# Changing a minibinder against a Bifidobacterium PIN domain protein

The target is a PIN domain-containing protein from Bifidobacterium: MFKLFLDTNVLLDAVGLQREGHASARRLLLVDPRKATLGISAGSLKDFYFIAGRAKAGIGQCGGLDDAERRRWIGVFMDLASVLPDDEHTASAALESNEPDYEDGTKRAAAEIWEADWIITRDSSRHAFERSMIPTTTAARIIQRL

The starting binder is: SILEQQLAVLEKIAEVYAKIAAVVKKLKELGGALLASEDVDPDDLDEEYDRSTPEQKATAIELIALEREGNKLFIELIKLVQQAYALAAAQ

Computed backbone of the complex, before any changes:
Amino acid sequence: MFKLFLDTNVLLDAVGLQREGHASARRLLLVDPRKATLGISAGSLKDFYFIAGRAKAGIGQCGGLDDAERRRWIGVFMDLASVLPDDEHTASAALESNEPDYEDGTKRAAAEIWEADWIITRDSSRHAFERSMIPTTTAARIIQRL
Amino acid sequence: SILEQQLAVLEKIAEVYAKIAAVVKKLKELGGALLASEDVDPDDLDEEYDRSTPEQKATAIELIALEREGNKLFIELIKLVQQAYALAAAQ
């Protein structure tokens, strides 16, 4: 059984029909809990709320989600996954981290404290989490291992 | 019985999946028509909307409604699939 840490982009991919990773993200959210446990940072839920409300996040069809829709999705994510702390420990770890982006540093810290087996993110030129001891992969790739 | 509950959940899953497929089909048909008729810059969405024809604006409203319906259906599917896993674990 794998512990899979979901980056914020996986949540957005699951919601945005036009996003490249949409189908794989949705399939990952349907995973049998006997095969994998999902983890999401509380910080990623905040990021989801703000990003999903913007027109750019709704790429392709239409603008962003309204307040009620975003809250509904956050409730669903909290039911599907362990919500991981975003607190003094993750902030301190991020400040001392070699992770270039501070917010990614806090999410990486949450994954490392939780002892995730994989960090699930999309392929990105940002190179996020590549310096973590936890390997990174995509939703499309991890589905093949489940 | 647990078996009866499992069969009922699987039947609802099939129904919801069919509804999602229908919504996706409509989204592709309407989105394809909108994309074919425009050169949209995502950074200028408000400005692009203001220049849209009444027909293009009506299409955008319908796309929003379909996206919302599809998302609601997927959330329902998640809940049904979780129920199916819980029933399977009880066996």

Every structure and outcome here is a computer prediction, not an experimental measurement.

## R68K

The starting binder is the first parent sequence. Its R68, in helix 4, forms salt bridges with target D66 and E69. What does lysine do here?

Result: Predicted binding is essentially unchanged, so the parent stays. K68 keeps the D66 bridge and still rests against E69, which apparently suffices.

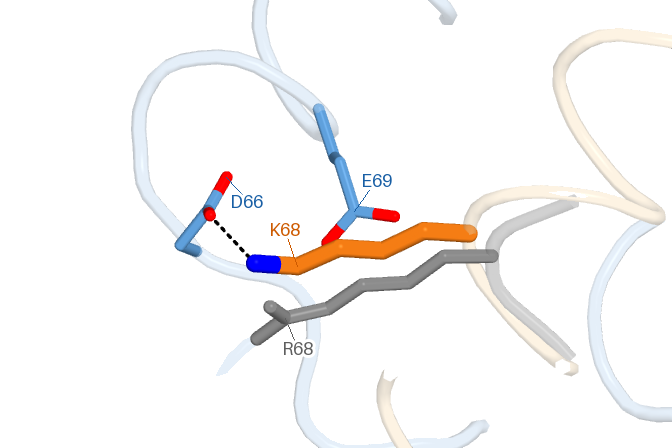
R68K beside target D66 and E69, with the old side chain gray, the new one orange and target residues blue. Throughout, dashed lines are the polar contacts of just the one model drawn; some don't hold up in repeat predictions, and the text doesn't count them.

## Y17R/I64S

Binder Y17, in helix 1, has no stable contact, while I64 lies against target C62. How does this mutant fare?

Result: It is predicted to improve binding and becomes the parent sequence. R17 grazes target L30, and S64 grazes Q61 and C62. These faint contacts do not explain the gain, and neither change is isolated.

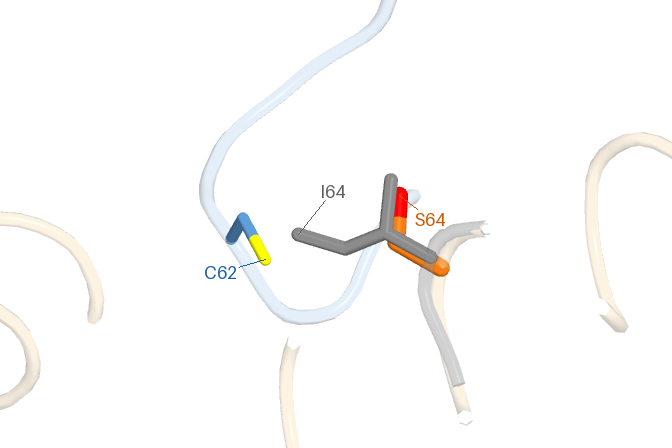
I64S near target C62.

## I78L

Binder I78, in helix 4, sits against target L30 and L80. Does its isomer behave differently?

Result: Predicted binding holds level, and the parent is kept. L78 retains those partners and adds L29, suggesting that this hydrophobic patch accepts either shape.

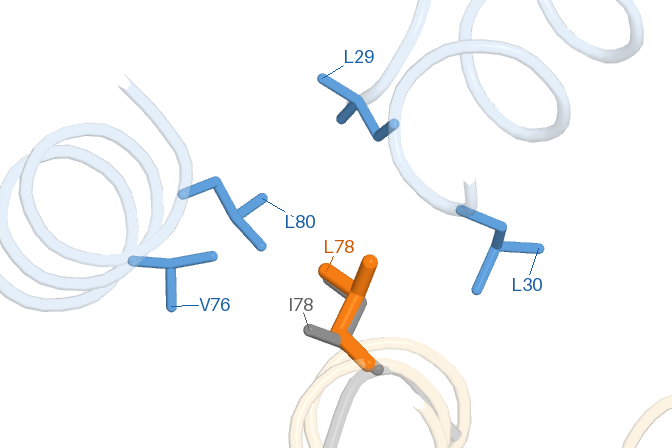
I78L among target L29, L30, V76 and L80.

## V24L/Y85M

Binder V24 brushes target L17. Y85, late in helix 4, hydrogen-bonds to the backbone of target L30 and D32 and covers V31, D32 and P33. What follows from changing both?

Result: The pair is predicted to impair binding severely and is dropped. L24 settles against L17, but M85 keeps only its D32 and P33 packing, and the binder shifts. Losing the tyrosine's hydrogen bonds may be responsible.

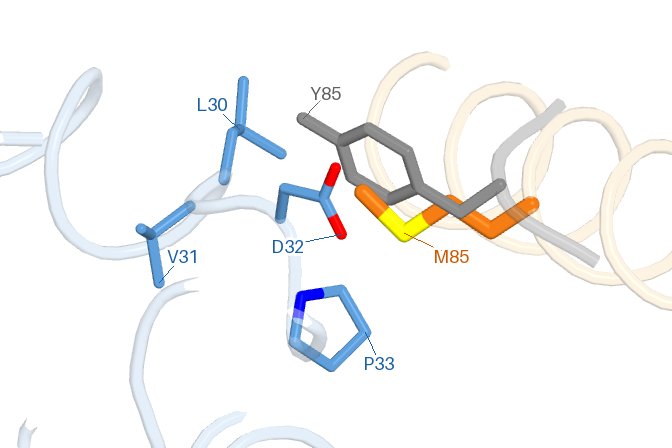
Y85M beside target L30, V31, D32 and P33.

## N71P

Binder N71, midway along helix 4, hydrogen-bonds to target R26 and leans on W73. What happens with proline?

Result: This mutant is predicted to impair binding greatly, so the parent stands. P71 touches target L17 and W73 but loses the R26 bond. Lacking a backbone NH, proline probably also strains the helix.

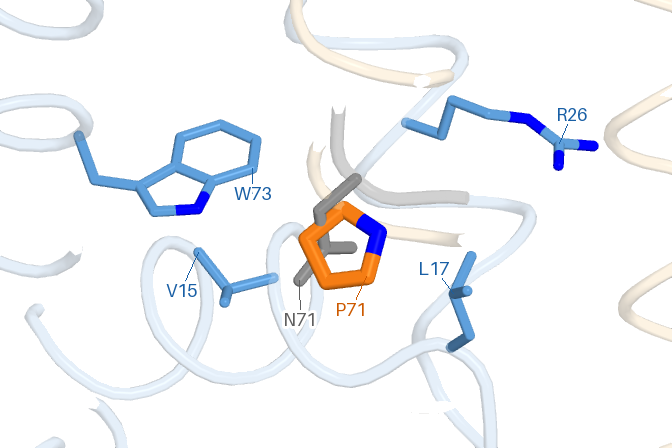
N71P near target L17, R26 and W73.

## I78R/Y85R

Binder I78 contacts target L30 and L80, and Y85 binds the stretch from L30 to P33. How do arginines compare?

Result: They are predicted to impair binding sharply and are discarded. R78 forms a salt bridge with target D79, and R85 finds backbone hydrogen bonds, but the binder moves and its V81 and Q82 lose their packing. Long, charged chains may fit this largely nonpolar surface poorly.

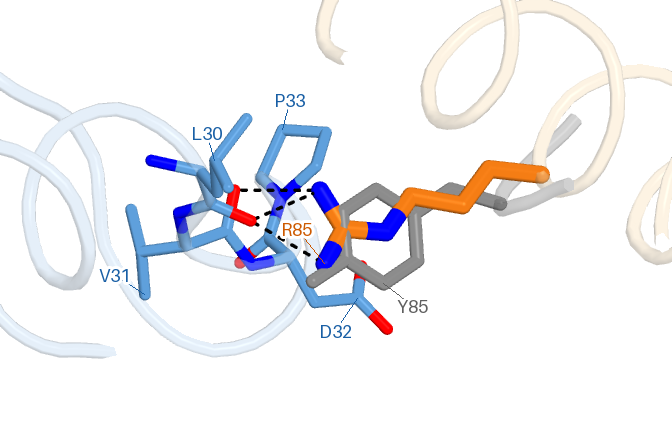
Y85R beside target L30, V31, D32 and P33.

## F74K

Binder F74, in helix 4, nestles against target R26, L30 and W73. What is the effect of lysine?

Result: The change is predicted to impair binding drastically and is not kept. The complex is too uncertain to assign contacts. Plausibly, a positive charge near R26 is a poor substitute for a hydrophobic ring.

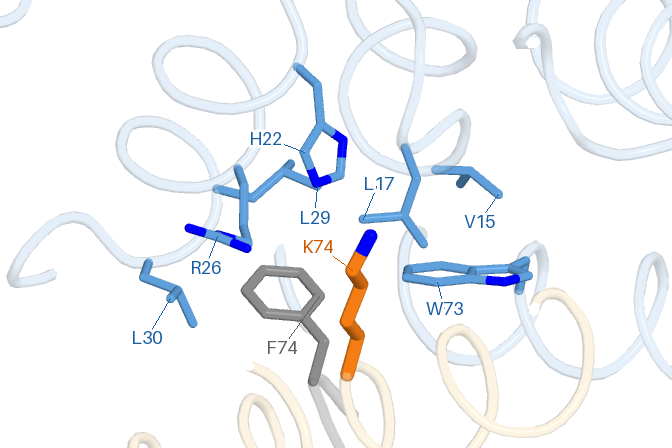
F74K with target R26, L30 and W73.

## L45I/A60V

Binder L45, in helix 3, lightly touches target A55 and Q61, while A60, in helix 4, brushes Q61 and C62. What do β-branched residues do here?

Result: Together they are predicted to improve binding, giving a new parent sequence. Both just reach target A57, and the binder repositions, bringing its E38 against target R19 and its E67 against I59. The gain may come from this new placement.

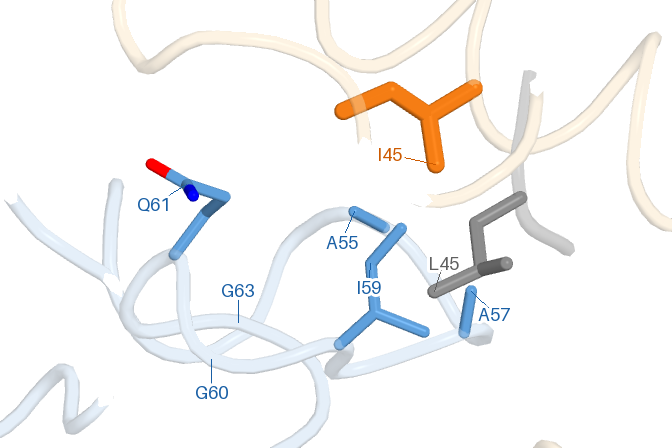
L45I near target A55, A57 and Q61.

## D50E

Binder D50, in helix 3, has no persistent target contact at this stage. Does a longer acid matter?

Result: Predicted binding stays about the same, as does the parent. E50 finds no steady partner either, and a new salt bridge between binder D39 and target R122 brings no evident benefit.

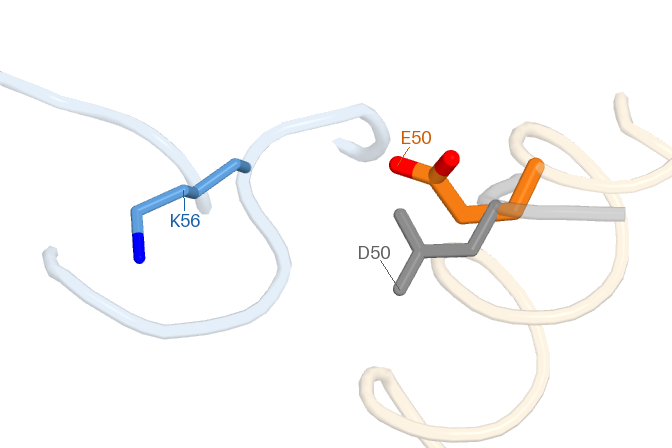
D50E near target K56.

## A36I

Binder A36, in helix 2, makes glancing contact with target Q61. How does a bulkier residue fare?

Result: Isoleucine is predicted to improve binding, and this mutant becomes the parent sequence. The backbone of I36 hydrogen-bonds to Q61. The side chain may therefore help indirectly, by positioning the main chain.

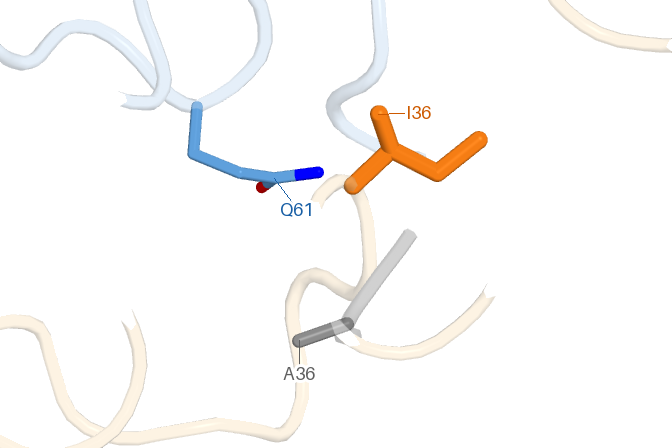
A36I beside target Q61, with the old binder overlaid on the new pose.

## F74W/A88G

Binder F74 rests on target R26, L30 and W73, and A88 skims R34. What comes of enlarging one and trimming the other?

Result: The combination is predicted to impair binding heavily and is set aside. W74 adds contact with target H22 and a hydrogen bond to the A14 backbone, but the binder shifts and its I36 loses the Q61 bond. G88 has no steady contact. The larger ring may displace the binder, or glycine may loosen the helix.

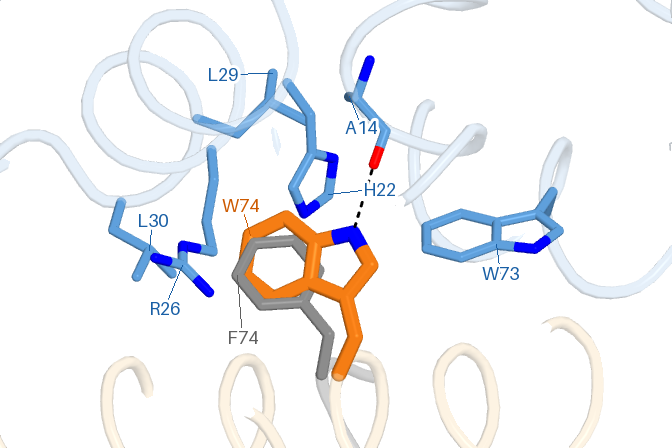
F74W among target A14, H22, R26, L30 and W73.

## E67S/I75Y

In helix 4, binder E67 hydrogen-bonds to target Q18 and the G60 backbone and lies against I59. I75 contacts target R72, W73 and V76. How does this pair of changes perform?

Result: It is predicted to impair binding, and the parent remains. Y75 keeps its partners and adds a hydrogen bond to W73, whereas S67 only grazes L17 and I59. Serine is probably too short to replace glutamate's bonds.

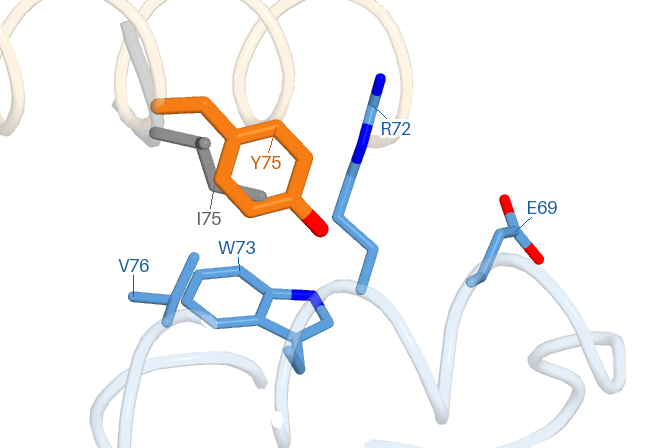
I75Y beside target R72, W73 and V76.

## R68Q/N71D

Binder R68 now forms a salt bridge with target E69, hydrogen-bonds to the G64 backbone and touches I59. N71 bonds to target R26. What if both positions change charge?

Result: This is predicted to impair binding and is not adopted. D71 gains a salt bridge with R26, but Q68 reaches only E69, and binder E67 loses target Q18. Those losses may outweigh the new bridge.

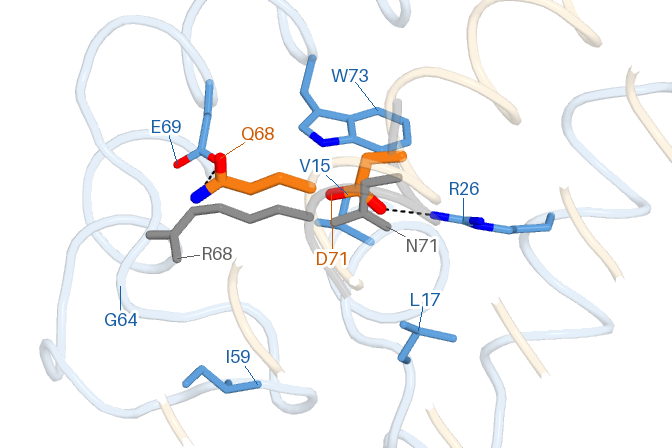
R68Q and N71D with target R26, I59, G64, E69 and W73.

## I78H/Q82S

Binder I78 now lies against target V76 and L80, and Q82 also meets L80. What do histidine and serine do?

Result: They are predicted to impair binding, leaving the parent in place. H78 keeps its packing and hydrogen-bonds to target D79, while S82 scarcely reaches L80. Poorer nonpolar coverage of L80 is a possible cause.

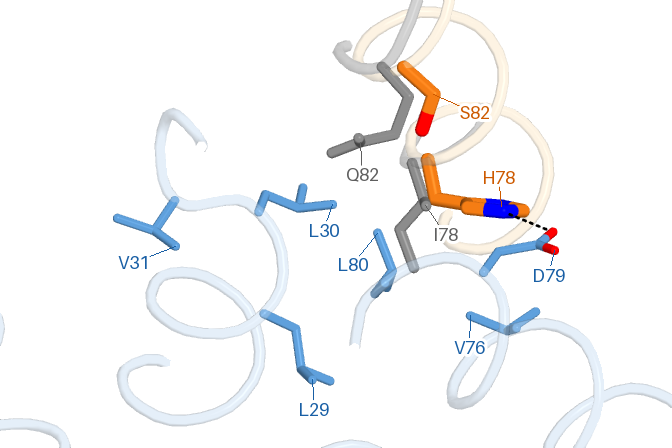
I78H and Q82S near target V76, D79 and L80.

## E38K

Binder E38, in a loop, touches target R19 and Q61, bonds to the E20 backbone and sits near acidic D13 and E20. What does reversing its charge do?

Result: Predicted binding barely moves, and the change is not retained. K38 packs only against E20. Relief from repulsion may offset the lost contacts.

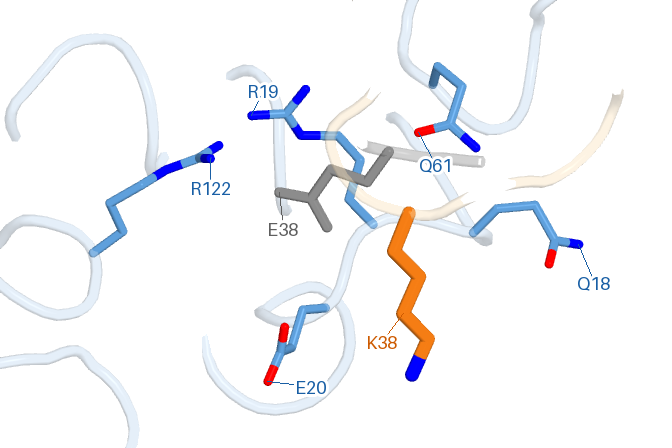
E38K near target R19, E20 and Q61.

## E38A

What if the same glutamate, lying against target R19 and Q61, is cut back to alanine?

Result: Predicted binding matches that of the parent, which stays. A38 merely brushes target Q18 and Q61. With acidic, basic and small residues all comparable, this side chain seems to contribute little overall.

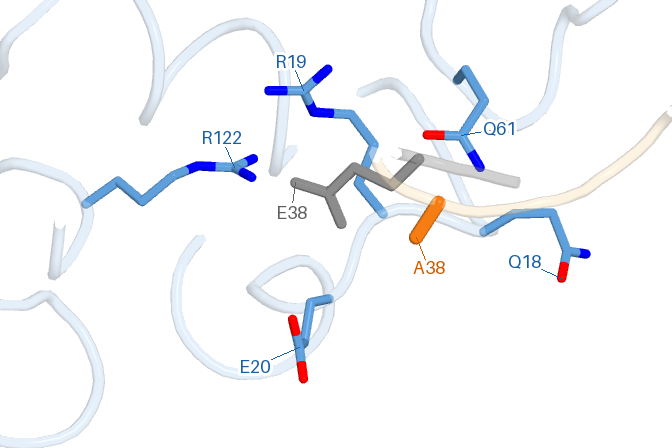
E38A near target Q18, R19 and Q61.

## D46F/I78S

Binder D46, in helix 3, contacts target A55 and K56 and bonds to the K56 backbone. I78 covers target V76 and L80. How does this mutant compare?

Result: It is predicted to impair binding markedly and is rejected. F46 only skims A55, and S78 hardly touches L30 and V76. Binder I45 and Y49 also leave target A57. Weakening separate parts of the interface at once may explain the large drop.

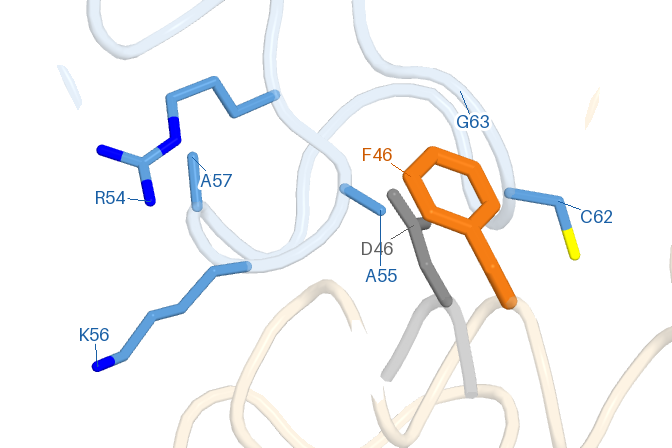
D46F beside target A55, K56 and A57.

## F74Q

Binder F74 lies against target R26, L30 and W73. What does a neutral, polar side chain do there?

Result: Glutamine is predicted to impair binding, so phenylalanine stays. Q74 hydrogen-bonds to target H22 and the V15 backbone, but gives up R26 and L30 as the binder shifts. Polar bonds seem not to replace the ring's fit.

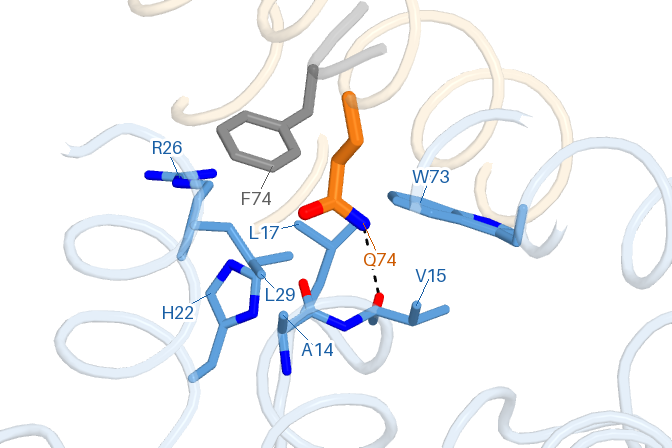
F74Q among target V15, H22, R26 and W73.

## I78W

Binder I78 rests on target V76 and L80. What happens with a large aromatic residue?

Result: The change is predicted to impair binding, and the parent is retained. W78 extends to target L30 and D79, but binder E67 and R68 lose target I59, and binder D50 loses its salt bridge to K56. The bulk may disturb the fit farther away.

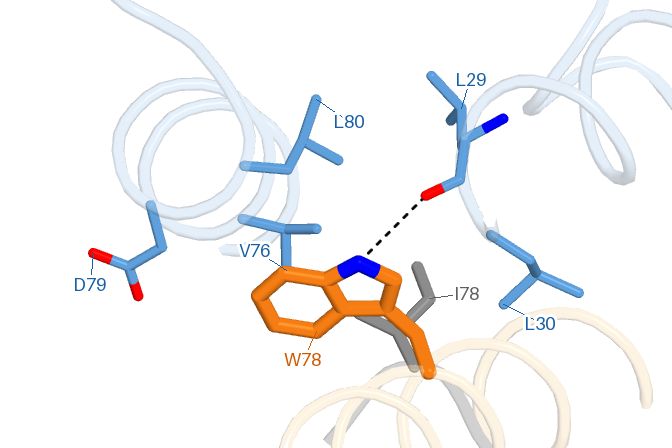
I78W among target L30, V76, D79 and L80.

## What this target wants from a binder

The best design carries Y17R/A36I/L45I/A60V/I64S and is predicted to bind far better than the start: SILEQQLAVLEKIAEVRAKIAAVVKKLKELGGALLISEDVDPDDIDEEYDRSTPEQKATVIELSALEREGNKLFIELIKLVQQAYALAAAQ

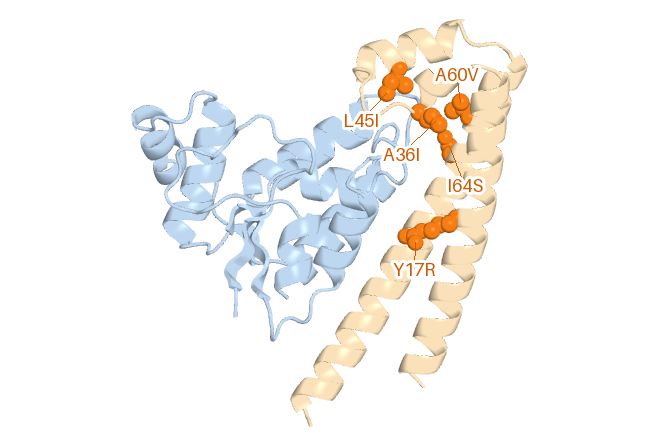
The final complex, with the target pale blue, the binder pale orange and side chains that differ from the start as orange spheres.

The predictions favor an interface carried by binder helix 4. They prefer phenylalanine at 74, against target R26, L30 and W73, and a medium aliphatic residue, isoleucine or leucine, at 78 beside target L80. Tyrosine at 85 offers both packing and hydrogen bonds to the target backbone, though it is changed only in pairs.

Around these, the favored design keeps polar side chains that reach their partners: binder E67 to target Q18, R68 to E69, N71 to R26 and D46 to K56. Evidence for these is less direct, coming mostly from paired changes. Isoleucine at 36 helps on its own, while Y17R/I64S and L45I/A60V are supported only as pairs. Binder position 38 is tolerant.

The predictions argue against proline within helix 4, lysine or glutamine at 74, and tryptophan at 78. Mutants with polar residues at 78 also fare poorly, though each carries another change. A new hydrogen bond or salt bridge is generally not favored when it comes at the cost of existing fit.